Mutating a nanobody against ribosome-binding factor A

The target was ribosome-binding factor A from Clostridia: MKEKREKRLEKEFRKNIYELLTSKIKNPYITEMFAITAVTVTSDLETADVYVSVFSGSEEAKQRTFEAIASSAGEVRTLLSREMRIRTVPKLNFKKDESFAYGAKIDKIIDGFTYGEHNDDN

The starting nanobody, numbered sequentially along its chain, was: EVQVVESGGGLVQPGGSLRLSCAASGFTFNSLILAMAWYRQAPGNQHERVAIIYLDGRTNYPDSVKGRFTISRDNAKNTGYLQMNSLKSEDTAVYYCARLTLDPRDPDFYLYWGQGTQVTVSS

The predicted pose of the binder on its target:
């Protein structure tokens, strides 16, 4: 079971990695919208799995964007060390997160929606 | 806070046209709009989706409105539209704009809609 501090670190990695990829990384092949959906750090803190969902109507553009993100791992790692003021950042392994797959998930969520039965904020 | 406001409803005669607008505000600048849909609900009925536009621009319509309604969006203005032509009395309903979004910094699905705009088709 991970400590409370480790869970918070993973959340901070997720947020900072997203910000670095969108504001600091200058890679013209990152063309499609994406999200960092999760970060899991191994128990030895040597590696981090970084899960990415890319959103596009073009499978080619999705793959190109993912590859460009993944190829930025070294630069992101260096910037992450500086941004978070930590000496040792785990090696970043970018992985696809297909749970946010375009179309089918969207249709399921929208088709399950019922106005008037919802108790959450709008 | 995110707000969705529908506008453009009103009273029209059968065969008339209306253009509904869906304006949204209060999003963080990085929110991703995955889909936008128009629903309608008449008294005593379940809500009905009458149009959807996806992130890639594809659209879908039920047979009841196909050919008469057109959904569109202006991403620069964060505004969506429903053009309704050849209106019939059975189109009378409150129309709601629903937006399915993802916040890429804290990713989860969020569905937003407003209070709706009344469309009444009557002679």
């Amino acid at each position: 079971m991970k400590e409370k501090r480790e869970k918070r670190l993973e959340k901070e990695f997720r947020k900072n990695i997203y910000e670095l990829l969108t504001s600091k990384i200058k890679n013209p092949y990152i063309t499609e919208m994406f999200a960092i959906t999760a970060v899991t750090v191994t128990s030895d803190l040597e590696t981090a799995d970084v899960y990415v969902s890319v959103f596009s109507g073009s499978e080619e553009a999705k793959q190109r964007t993912f590859e460009a993100i993944a190829s930025s791992a070294g630069e992101v790692r260096t910037l992450l060390s500086r941004e978070m003021r930590i000496r040792t950042v785990p090696k970043l392994n970018f992985k696809k997160d297909e749970s946010f797959a375009y179309g089918a998930k969207i249709d399921k969520i929208i088709d399950g929606f019922t106005y008037g039965e919802h108790n959450d904020d709008n | 806070e995110v707000q969705v406001v529908e506008s453009g409803g009103g009273l029209v005669q059968p065969g008339g046209s209306l253009r509904l607008s869906c304006a949204a505000s209060g999003f963080t600048f990085n929110s991703l709009i995955l889909a936008m849909a128009w629903y309608r609900q008449a008294p005593g009925n379940q809500h009905e989706r009458v149009a959807i536009i996806y992130l890639d621009g594809r659209t879908n319509y039920p047979d009841s409105v196909k050919g008469r309604f057109t959904i569109s969006r202006d991403n620069a203005k964060n505004t969506g539209y429903l053009q309704m032509n050849s209106l019939k009395s059975e189109d009378t309903a409150v129309y709601y704009c629903a937006r399915l979004t993802l916040d890429p910094r804290d990713p989860d699905f969020y569905l937003y809609w407003g209070q709706g705009t009344q469309v009444t088709v009557s002679s």

All structures, and each mutation's effect on binding, were computed rather than measured.

1. The first candidate, L32R/L111Y, was predicted to impair binding. In the starting nanobody, L32 in CDR1 lay against target M33 and F55, and L111 in CDR3 against target F113. More polar side chains may have suited these greasy spots poorly, but the candidate could not be placed reliably. The starting design remained the reference.

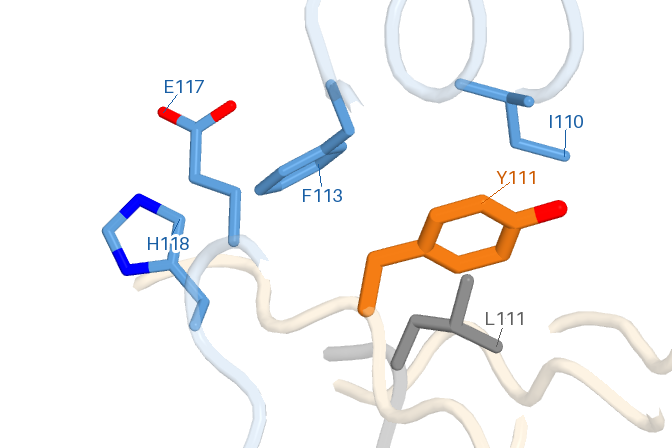
L111Y near target I110, F113, E117 and H118, with the old side chain gray, the new one orange and the target blue. Dashes in these pictures mark polar contacts in a single prediction; the description keeps to bonds found in a majority of the models.

2. Y110F/L111I gave a predicted gain and became the reference. Binder Y110 had lacked a steady partner, whereas F110 met target N119, and the branched I111 touched target I110 as well as F113. Broader hydrophobic packing may have helped, though the pose also shifted and neither mutation was tested alone.

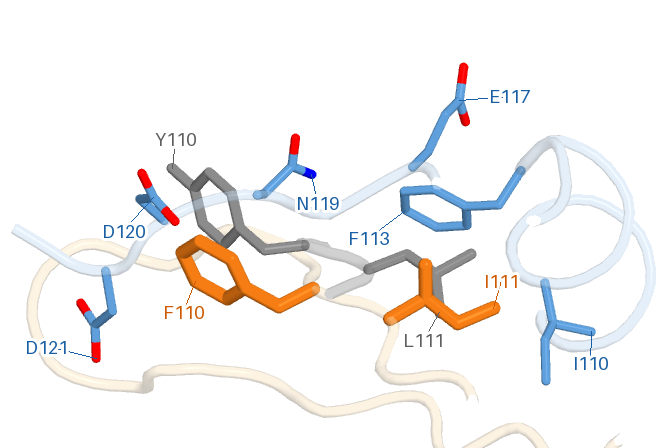
Y110F/L111I with target I110, F113, E117 and N119.

3. With R58K/L100V, predicted affinity decreased sharply. In CDR2, lysine lost the arginine's hydrogen bond to the backbone of target A101. In CDR3, the shorter valine kept target I110 and gained I106 but gave up I109 and F113. Either loss could have mattered.

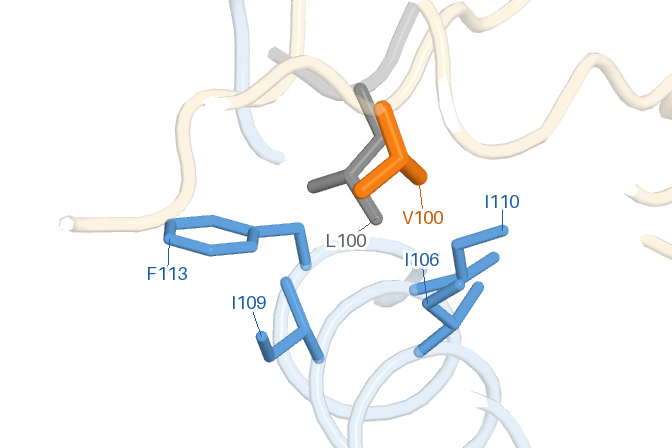
L100V among target I106, I109, I110 and F113.

4. P104L was predicted to be helpful and was carried forward. Leucine kept the proline's contacts with target Y18, M33 and A35 and added F55, probably filling this hydrophobic patch better. Elsewhere, binder N30 gained a hydrogen bond to target Y18 and binder R105 a salt bridge to target E19, while binder R58 lost its hydrogen bond.

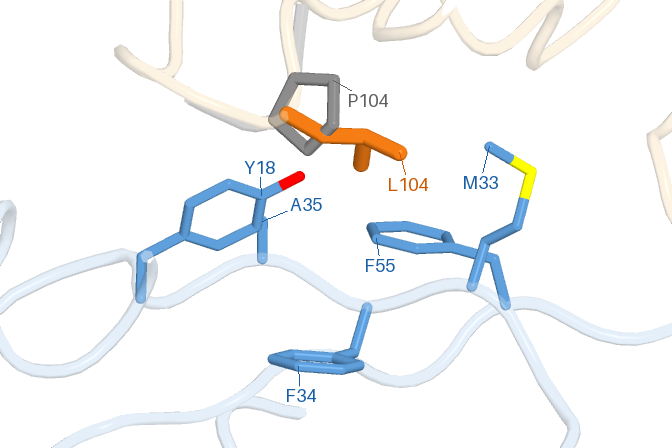
P104L beside target Y18, M33, F34, A35 and F55.

5. S31L/F109E was computed to be favorable, and both mutations were kept. Position 31 had no stable target contact before or after, while glutamate at 109 retained target I109 but left F100. Binder L34 and L102 now packed against that phenylalanine, and binder D106 paired with target K15. The benefit may have been indirect, since the mutated residues' own contacts did not explain it.

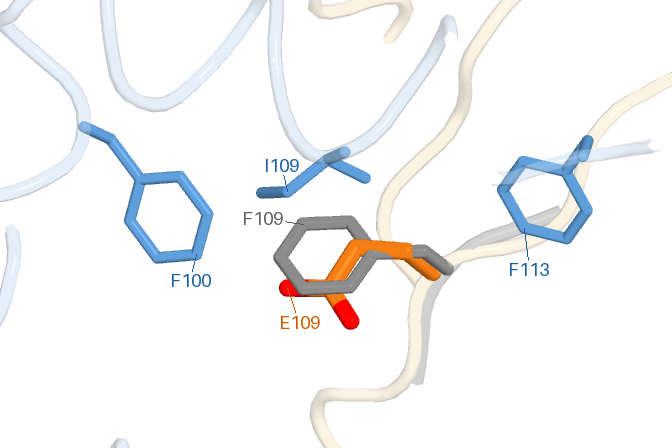
F109E with target F100, I109 and F113.

6. Y54Q/L104F brought a large predicted loss. In the reference, Y54 of CDR2 rested on G103, I106 and D107 of a target helix and hydrogen-bonded to D107. Glutamine lacks that broad ring, and phenylalanine is bulkier than leucine, but without a dependable model of the complex the cause remained open.

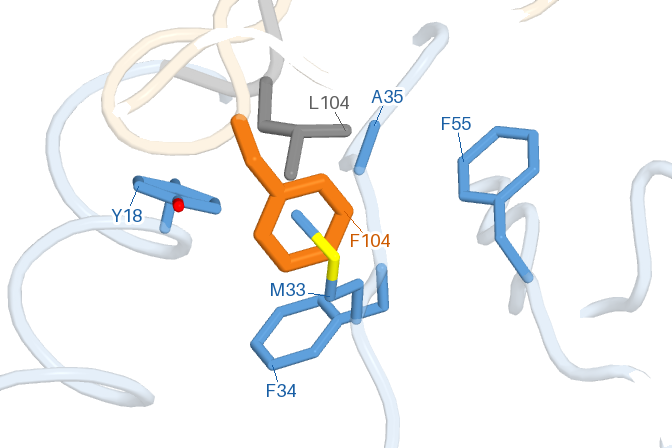
L104F, laid onto the reference pose, near target Y18, M33 and F55.

7. Y54G/E109Y was predicted to be very harmful. Glycine lost all of the tyrosine's contacts with the helix, and the new Y109 met target K105 instead of I109. The pose moved, with binder L34 leaving target F100 and I106, as might be expected if Y54 had been an anchor.

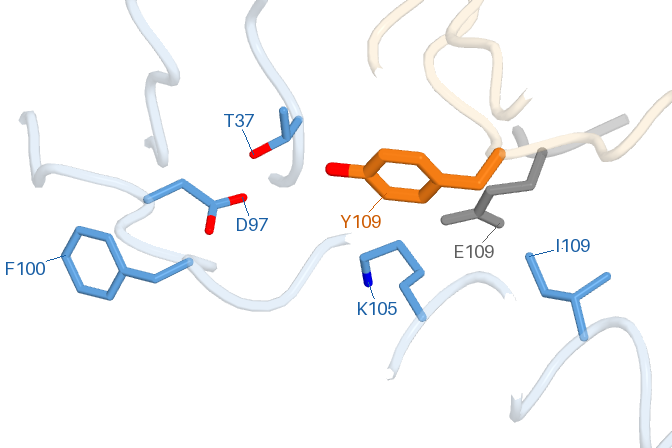
E109Y near target F100, K105 and I109.

8. A37V/I52K was computed to be strongly unfavorable. Valine made fuller contact with target I110, and lysine kept its contact with that residue while adding a salt bridge to target D107. However, framework R49 lost its own bridge to target D107, and framework Y39 its hydrogen bond to target D111. The new charge may have disrupted an existing polar network.

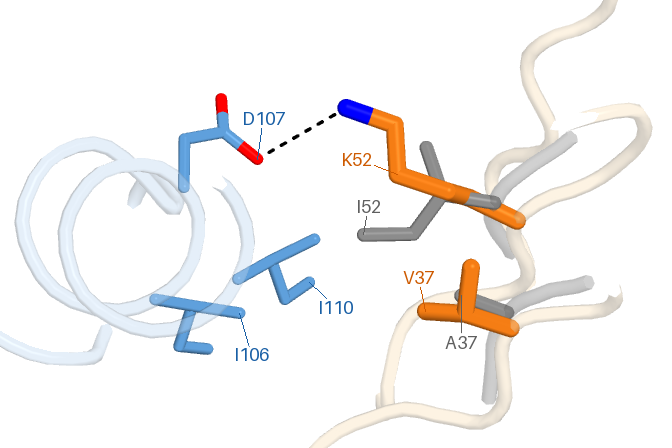
A37V/I52K with target I106, D107 and I110.

9. Predicted affinity increased with L32V/F110G, which became the reference. Valine preserved the packing on target M33 and F55, while glycine only grazed target F113 and N119. Binder L34 reached target F55, and framework W113 gained a hydrogen bond to the backbone of target T114. Smaller residues perhaps let their neighbors settle closer.

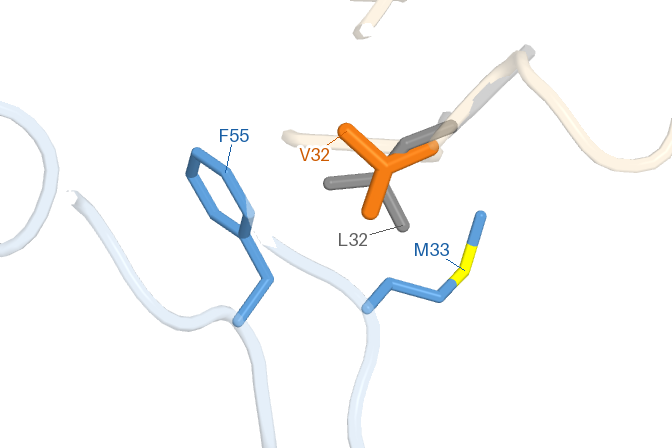
L32V beside target M33 and F55.

10. L104F alone was predicted to impair binding severely. The ring still touched target Y18, M33, F34 and A35 but no longer F55, and binder W113 lost a hydrogen bond to the backbone of target E117. The patch apparently accommodated a branched aliphatic side chain better than a large, flat one.

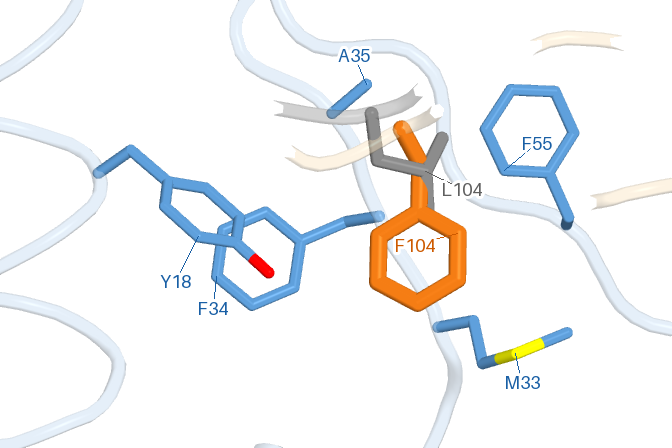
L104F among target Y18, M33, F34, A35 and F55.

11. G110P produced a steep predicted loss. The glycine's faint contacts disappeared, binder L100 left target F113, and binder W113 lost its hydrogen bonds to the backbone of target T114 and E117. Proline's restricted backbone may have kept the end of CDR3 from fitting this target loop.

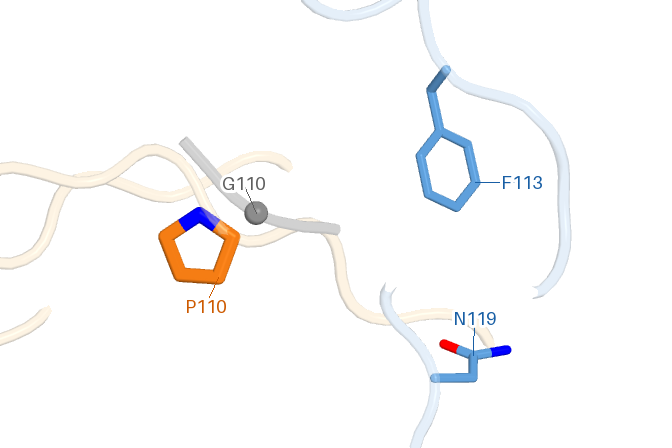
G110P near target F113 and N119.

12. Y54F/L104F was computed to be highly unfavorable. It removed the hydroxyl with which Y54 could bond to target D107, and no trustworthy pose emerged. Because L104F had already done badly alone, the hydroxyl's value could not be separated out.

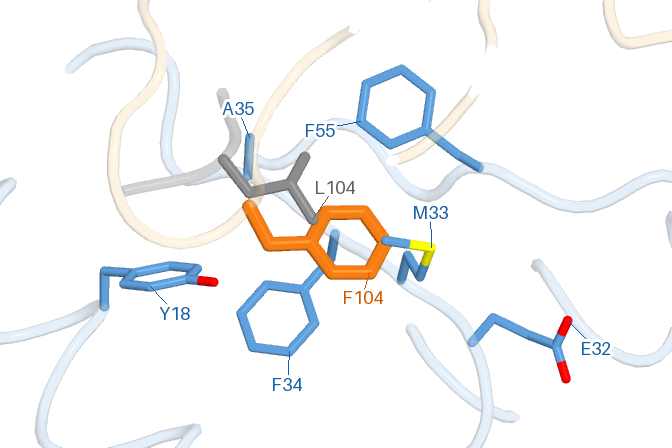
L104F, superimposed on the reference pose, with target Y18, M33 and F55.

13. N30M/L100W greatly decreased predicted affinity. Methionine replaced the hydrogen bond to target Y18 with simple packing. Tryptophan lay against target F100 and I106, abandoning the leucine's partners I109, I110 and F113, which suggested that it was too large for the original site.

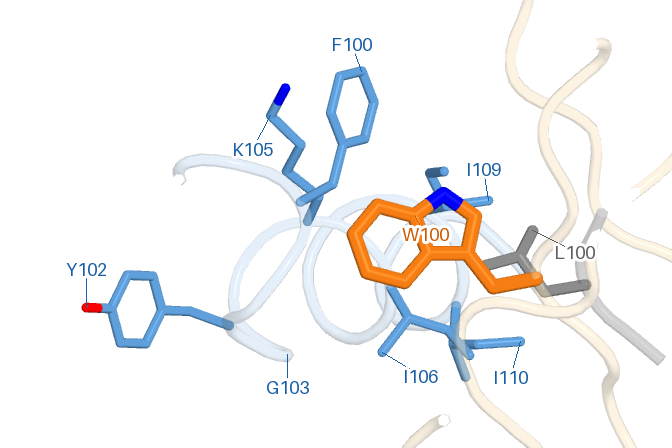
L100W with target F100, I106, I109 and I110.

14. Y54K/R58H was predicted to be harmful. Lysine kept target I106 and formed a salt bridge with D107 but lost G103, while histidine failed to keep the bond to target A101. Binder R49 again lost its bridge to target D107, as in candidate 8, hinting that an added lysine competed for that acid.

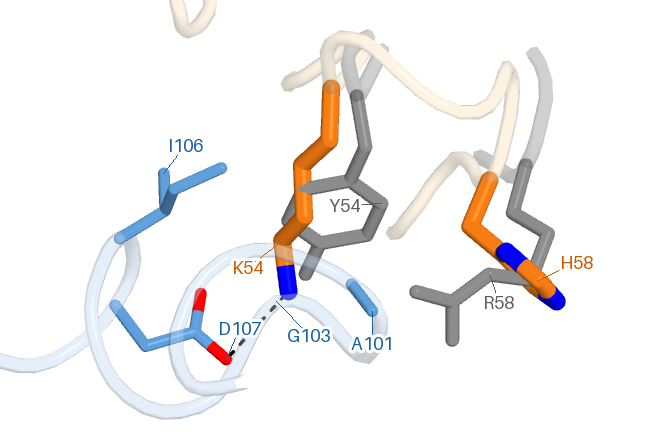
Y54K/R58H beside target A101, G103, I106 and D107.

15. For L104F/I111L, the predicted loss was large. This time F104 kept target F55 but missed F34, so again it covered the patch incompletely. L111 still packed against target I110 and F113, yet its main-chain hydrogen bond to target N119 was gone, as were the bonds from binder W113 to the same loop.

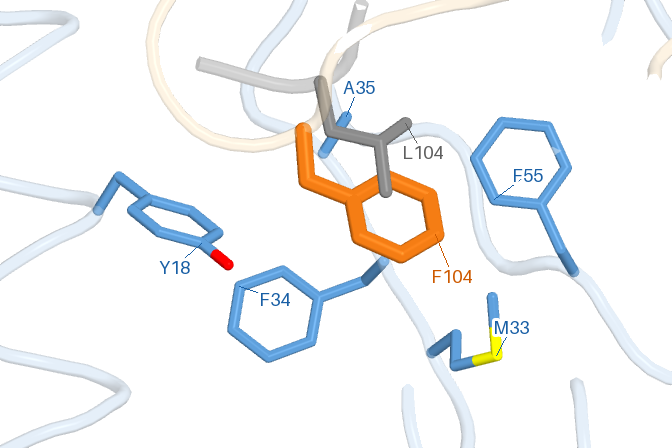
L104F with target Y18, M33, F34, A35 and F55.

16. R105V/I111N was predicted to impair binding greatly. V105 stayed on target Y18 and added a backbone hydrogen bond to target R14. N111 kept target F113 but lost I110 and the bond to N119. A polar amide was probably a poor match for that hydrophobic surface, although the mutation at 105 may have contributed.

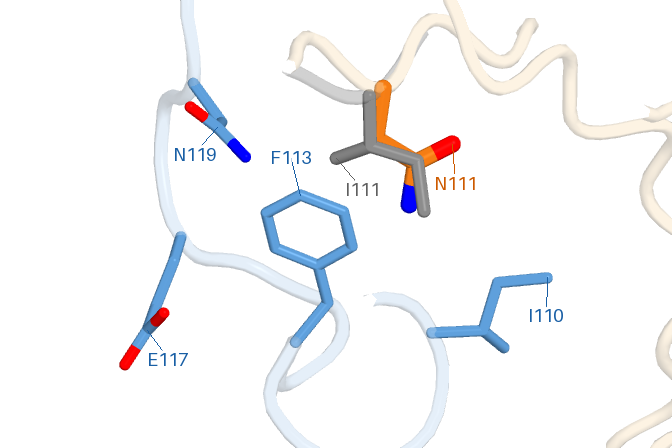
I111N near target I110, F113, E117 and N119.

17. V32L/I111L, restoring two starting residues, was computed to be very unfavorable. L32 touched target F55 but not M33. As in candidate 15, L111 kept its packing while the hydrogen bonds from binder 111 and 113 to the target loop vanished. Isoleucine's branch close to the backbone may have supported the extended shape those bonds needed.

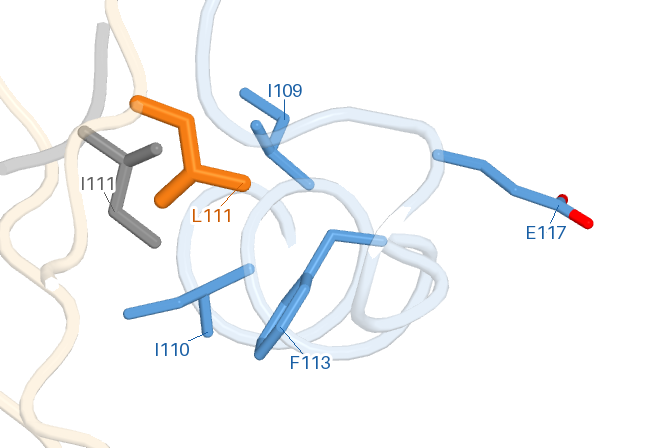
I111L beside target I109, I110, F113 and E117.

The best design was candidate 9, which carried S31L/L32V/P104L/F109E/Y110G/L111I and was predicted to bind far better than the start: EVQVVESGGGLVQPGGSLRLSCAASGFTFNLVILAMAWYRQAPGNQHERVAIIYLDGRTNYPDSVKGRFTISRDNAKNTGYLQMNSLKSEDTAVYYCARLTLDLRDPDEGIYWGQGTQVTVSS

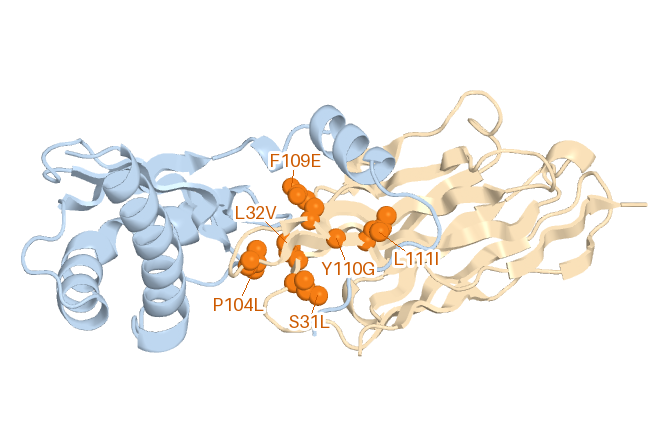
The final complex, with the target pale blue, the binder pale orange and side chains that differ from the start as orange spheres.

Overall, the predictions favored medium-sized aliphatic side chains on two hydrophobic surfaces. Binder L104 and V32 covered the patch around target M33 and F55, while binder L100 and I111 covered target I110 and F113. They also favored keeping binder Y54 against the target helix, with framework R49 and Y39 engaging its acidic D107 and D111. Along target loop T114 to N119, the preferred design had binder I111 and W113 hydrogen-bonded to the backbone, with a flexible glycine at binder 110.

The clearest things to avoid, each tested alone, were phenylalanine at binder 104 and proline at 110. Less certainly, because the mutations came in pairs, the predictions disfavored replacing Y54 or I111, shrinking or enlarging L100, and adding lysine near target D107.